Reading mutations in a minibinder against a fungal cupin

The starting design is a 64-residue minibinder modelled with its fourth strand running alongside a strand of the target, a fungal cupin type-2 domain-containing protein.

Target sequence: MLAESNNCDFLKKYDGSHVEPLWTVMEAMVPPHPNPKCVPHLWEYEKIKPALLEAGEKVGEYEAERRVLMLVNPNMKAPYTTDTLYAGLQLINPGETAPAHRHRAFALRFIIEGQRGFTAVEGEKIYMNKGDVILTPPWTWHDHGHEGDDVMIWLDGLDLPIFQNIPVNFAENYEERRYPSEKAENSSLKFSWEPVEEALNANKLQVDYADYEYRKPDGKPLSHIIGGEAERINAGGASVTRRETCSRVAHVYAGQGYSELVDVKGNKTVLKWKPNDTFVIPAWSWITHHSEDNVDSYLFSFNDKPLQENLGLYKAETK

Starting design: MPTPEEIEAARREARREHRATGGLRPYESTLGNIRFVIEPNSSFIQQVIYNEAGKPVHVHFSPA

Co-folded model of the target and the binder:
Amino acid sequence: MLAESNNCDFLKKYDGSHVEPLWTVMEAMVPPHPNPKCVPHLWEYEKIKPALLEAGEKVGEYEAERRVLMLVNPNMKAPYTTDTLYAGLQLINPGETAPAHRHRAFALRFIIEGQRGFTAVEGEKIYMNKGDVILTPPWTWHDHGHEGDDVMIWLDGLDLPIFQNIPVNFAENYEERRYPSEKAENSSLKFSWEPVEEALNANKLQVDYADYEYRKPDGKPLSHIIGGEAERINAGGASVTRRETCSRVAHVYAGQGYSELVDVKGNKTVLKWKPNDTFVIPAWSWITHHSEDNVDSYLFSFNDKPLQENLGLYKAETK
Amino acid sequence: MPTPEEIEAARREARREHRATGGLRPYESTLGNIRFVIEPNSSFIQQVIYNEAGKPVHVHFSPA
């Protein structure tokens, strides 16, 4: 019965002043809790990979420049995977080049499959193996190539949604297809999976759940906006149940299981996952991961926790 | 329960102390339900989180 309580007819004589009463929309402007638009969702790699392979056959490297299928939240539109995060699956065929460019948006890559593909960043040619995380920091010249024999596929993680509300992304193409680069053996932009798994396994016999926070050599998060994590859930075990104000995109490195989510409205969702599946954890949703009885599970994820912290917005709870 | 800010401050102190000893001595401290551990010559901080019954339920790792 807001019409009676609002009594706004007196405002009609101010039509055209470009003002609106806050009191008619107070809860929408100042909600009692976070109200993300994205919903939980899982993309099955088994179903997406055939589409990506078909794109590799039907769309040439010059037409595509970067052959990516965006993982679009079903309750939103591109570029939204979550309210703040973008994810996509990229394919490069043997011998192809994704041409050199630079942009303000940060990107990371988590390598799913393929051998002898590389990302070249500002003169460093970085070869990529399954489970590696490779960074392209904002405004760095970068390109991709593939010297191997089979398709190369990776998960992209970007802060593109931030620019939908803060429209200051810039991009440039380089004058050549590749920015000059040489093989880099120990790039600070590459995070191999093996040390991460070693850390995750250090107390596997004592505790069913561990996570690992990616940090650059200087101790800072992967970017001002995006952070990365990896997780281990022992066979038959479960993670702690937590919620954070940041959102998260999770990817199954190995194992099989399911995740239980409870959103801000109390709606429950169960996402069953297998290796290489990708799924969304919305802001302020309770999340619990469970591994099947006969297998350990390992997840990679990225989030906007650094953004939340830099803006003084980060909050987290554990049950 | 420690706040995220208190936890980050504890990690910074752990890194500072670890560096001050050249990484040669074990580091251990406690903040609420979290035990911070750095083993000698280790490249990471362990945060062992305990439940109300005193059982470890979660370990968080980050670079030292």

Binder residues V59 and F61 make backbone hydrogen bonds along the target's Y209, D211 and E213. The binder's F44 leans on A199 in a nearby target helix, and its first helix lies near the target's R215. All structures and outcomes here are computed, and none is measured in an experiment. Each round mutates the working design, the best so far, and is judged against it.

1. Q46, in the binder's third strand, only grazes the target's N203. What does Q46→K do? Prediction: Binding is essentially unchanged. The lysine lies against N203 and hydrogen-bonds to it, while binder F61 loses touch with target A210. The gain and loss may cancel, and Q46 stays.

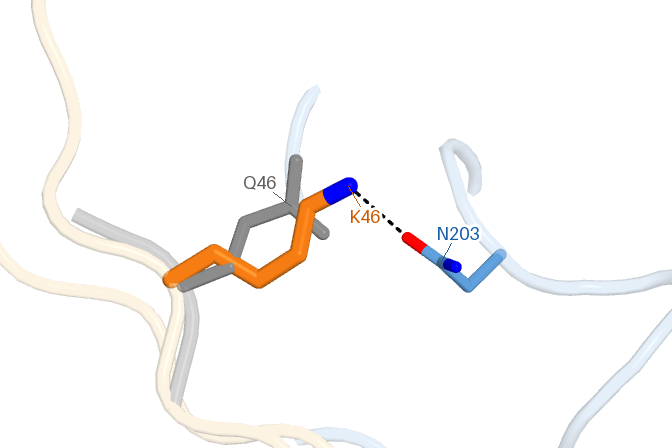
Q46→K beside target N203, with the old side chain gray, the new one orange and target residues blue. Only one of the repeated predictions is pictured each time, with dashes for its possible hydrogen bonds; the text counts only contacts that most of the models share.

2. S62, in the binder's fourth strand, brushes the target's E213. How does S62→T fare? Prediction: The mutation is computed to be favorable. Threonine rests against E213, probably helped by its extra methyl group, and its branched side chain generally suits a strand. T62 joins the working design.

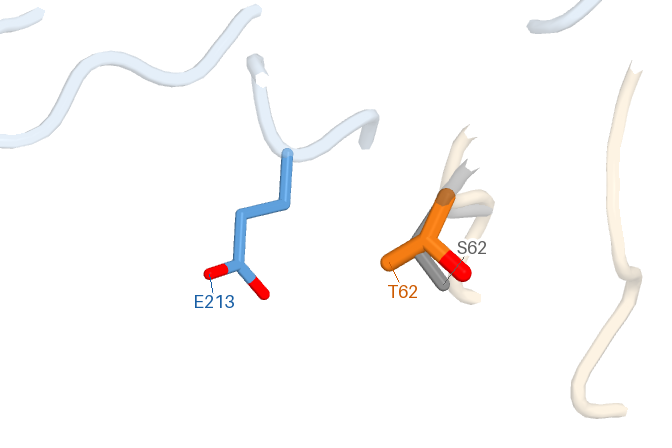
S62→T with target E213.

3. Y50, in the binder's third strand, has no lasting contact with the target. What follows from Y50→E? Prediction: Binding stays about level. Glutamate does not engage the target either, and the loss of a contact between binder P56 and target V207 carries no evident cost. Y50 is kept.

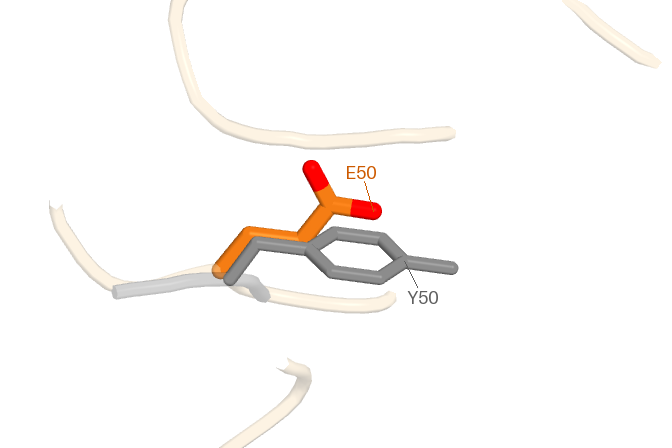
Y50→E, with no target residue near enough to draw.

4. P63, at the end of the binder's fourth strand, sits against the target's Y212 and R215. What is the effect of P63→V? Prediction: The variant is predicted to bind much more weakly. Valine still reaches R215 but not Y212, and binder T62 comes away from target E213. Proline's rigid ring may both fit the tyrosine and hold this end of the strand in place. P63 remains.

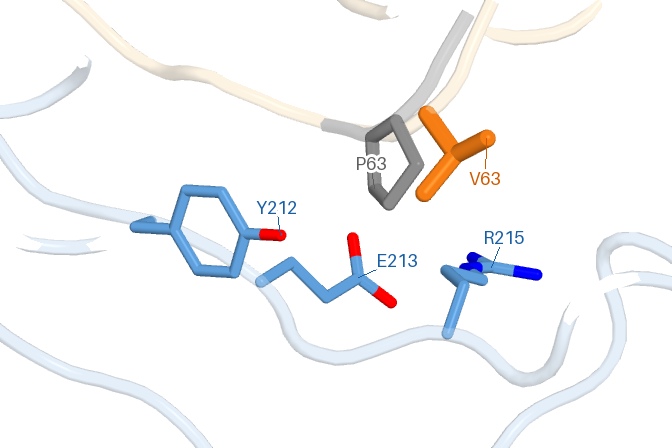
P63→V with target Y212, E213 and R215.

5. Binder H58, in the fourth strand, lies against the target's Y209 and V240 and hydrogen-bonds to D211. How does H58→I compare? Prediction: The mutation is computed to be strongly unfavorable. The binder can no longer be placed reliably, so its contacts cannot be read. A branched side chain may fit poorly where a flat ring lay. H58 stays.

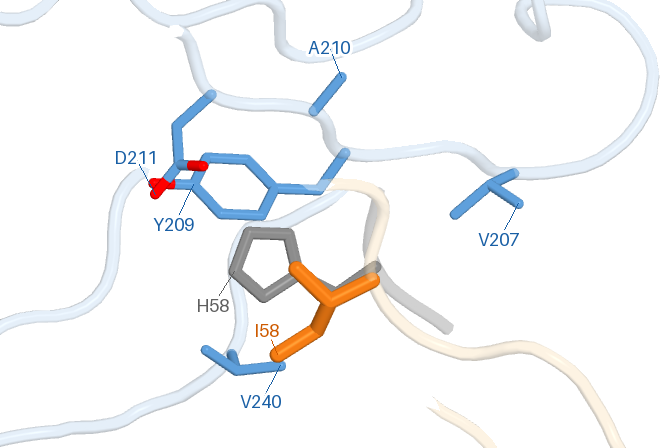
H58→I with target V207, Y209, A210, D211 and V240.

6. Binder F61 touches the target's A199, A202, A210 and Y212, and its backbone pairs with D211 and E213. What happens with F61→V? Prediction: Predicted binding is stronger. Valine keeps the backbone hydrogen bonds and the Y212 contact but gives up the alanines. Perhaps phenylalanine crowds the target helix, and a smaller side chain lets the strands settle together. The working design now carries F61→V/S62→T.

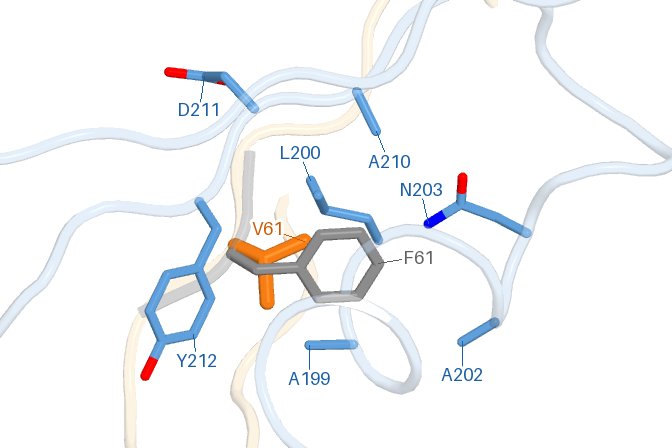
F61→V with target residues including A199, A202, A210 and Y212.

7. E13, in the binder's first helix, makes no consistent target contact. What comes of reversing its charge with E13→R? Prediction: There is little difference. Arginine finds no partner on the target either, which probably explains why the charge matters so little. E13 is retained.

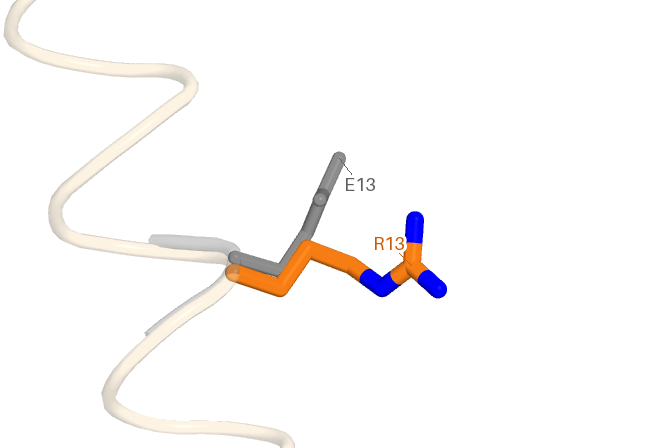
E13→R, with no target residue within drawing range.

8. N51 sits in a binder loop, clear of the target. What does N51→D do? Prediction: The mutation is computed to be neutral. Aspartate is similar in shape and also stays clear, so its negative charge seems to have little to act on. N51 stays.

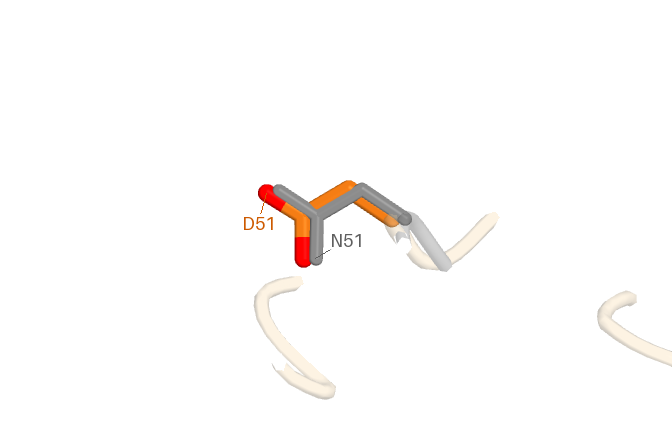
N51→D, with no target residue close enough to show.

9. Binder H58 still meets the target's Y209 and V240 and hydrogen-bonds to D211. How does H58→Y fare? Prediction: The variant is expected to bind about as tightly. Tyrosine keeps the Y209 and V240 contacts without the hydrogen bond, and binder E8 gains a salt bridge to target R215. Set beside the isoleucine result, this suggests that a flat ring matters more than the bond to D211, though the salt bridge may compensate. H58 is kept.

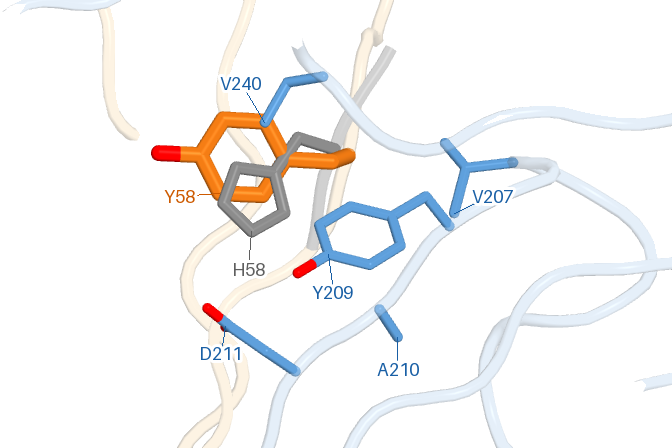
H58→Y with target V207, Y209, A210, D211 and V240.

10. Binder V61 touches the target's Y212 and pairs through its backbone with D211 and E213. What is the effect of V61→N? Prediction: Binding holds roughly steady. Asparagine preserves those interactions, touches A199 and hydrogen-bonds to the backbone of A199 and D211, while binder H58 rests more closely on D211. The new bonds may only repay the cost of taking an amide out of water. Modest size seems to matter more here than polarity, and V61 remains.

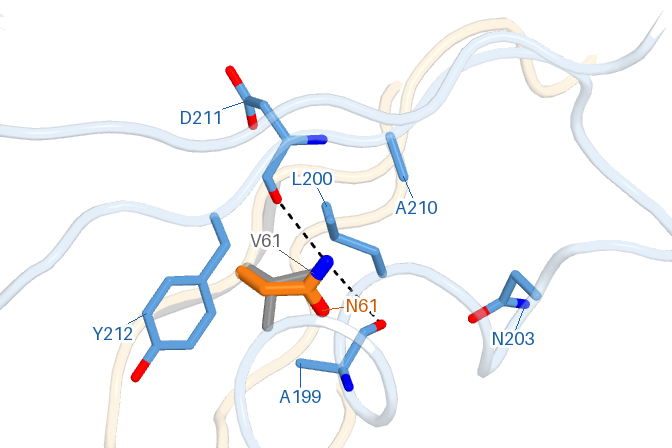
V61→N with target residues including A199, D211 and Y212.

11. Binder V59, in the fourth strand, nestles against the target's N203, V207 and A210, with backbone hydrogen bonds to Y209 and D211. What follows from V59→P? Prediction: Predicted binding is far weaker, and no dependable bound arrangement emerges. Proline lacks a backbone amide hydrogen and fits poorly within a sheet, so it likely disrupts the strand pairing. V59 stays.

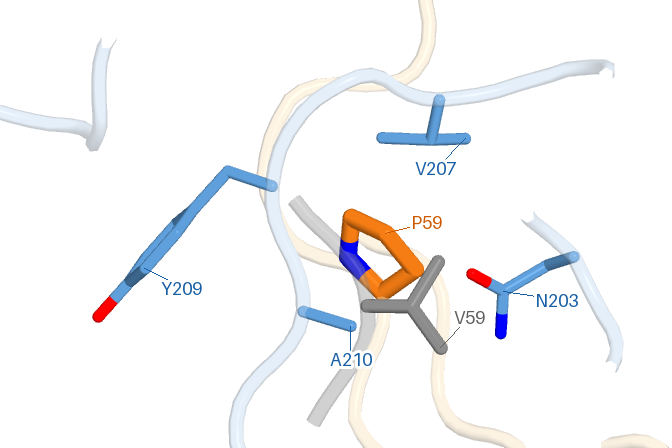
V59→P laid onto the working design's pose, with target N203, V207, Y209 and A210.

12. Binder H58 contacts the target's Y209, V240 and D211. How does H58→G compare? Prediction: The variant is predicted to bind more weakly. Glycine only skims V207 and Y209, which fits the idea that a ring is useful here. Isoleucine costs even more, so an ill-fitting side chain may be worse than none. H58 is retained.

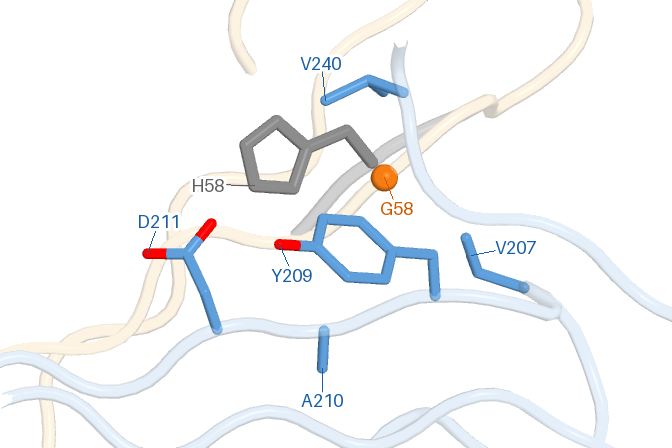
H58→G with target V207, Y209, A210, D211 and V240.

13. Binder H60, in the fourth strand, rests on the target's D211 and hydrogen-bonds to it and to E213. What happens with H60→N? Prediction: The mutation is computed to be unfavorable. Asparagine keeps only the bond to D211, although binder H58 draws closer to that residue. The shorter side chain probably cannot bridge the acidic pair as histidine does. H60 stays.

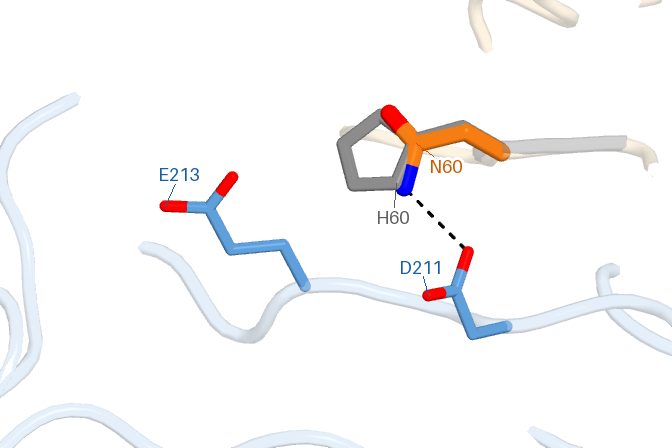
H60→N with target D211 and E213.

14. Binder V59 fits against the target's N203, V207 and A210 while pairing with Y209 and D211. What does V59→Y do? Prediction: Predicted binding is weaker. Tyrosine keeps all of these interactions and adds A202. Elsewhere, binder P4 meets target Y314, binder V61 meets target A199, and binder E8 forms a salt bridge with target R215. The contacts do not explain the decline, though a bulky ring may crowd the helix. V59 is kept.

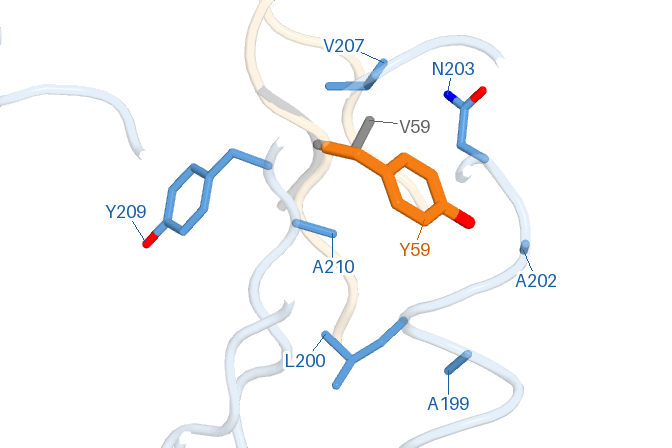
V59→Y with target residues including A202, N203, V207 and A210.

The best design overall carries F61→V/S62→T. It is predicted to bind much more tightly than the start, with a confidently modelled interface.

Final design: MPTPEEIEAARREARREHRATGGLRPYESTLGNIRFVIEPNSSFIQQVIYNEAGKPVHVHVTPA

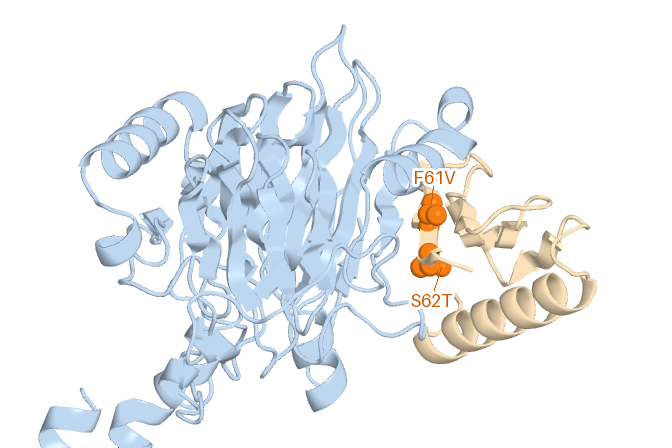
The final complex, with the target pale blue, the binder pale orange and the changed side chains at 61 and 62 as orange spheres.

For this target, the predictions favor a binder strand whose residues 59 and 61 pair with the backbone of the target's Y209, D211 and E213. Compact side chains suit these positions: valine at 59, and valine or asparagine at 61. Position 58 favors a flat ring, histidine or tyrosine, against target Y209 and V240, and position 60 favors histidine bridging target D211 and E213. Threonine is preferred to serine at 62, although its contact with E213 is not evident in the final model, and proline suits 63, against target Y212 and R215. The mutations tried at 13, 46, 50 and 51 make little difference. The predictions argue against proline at 59, large rings at 59 or 61, isoleucine or glycine at 58, asparagine at 60 and valine at 63.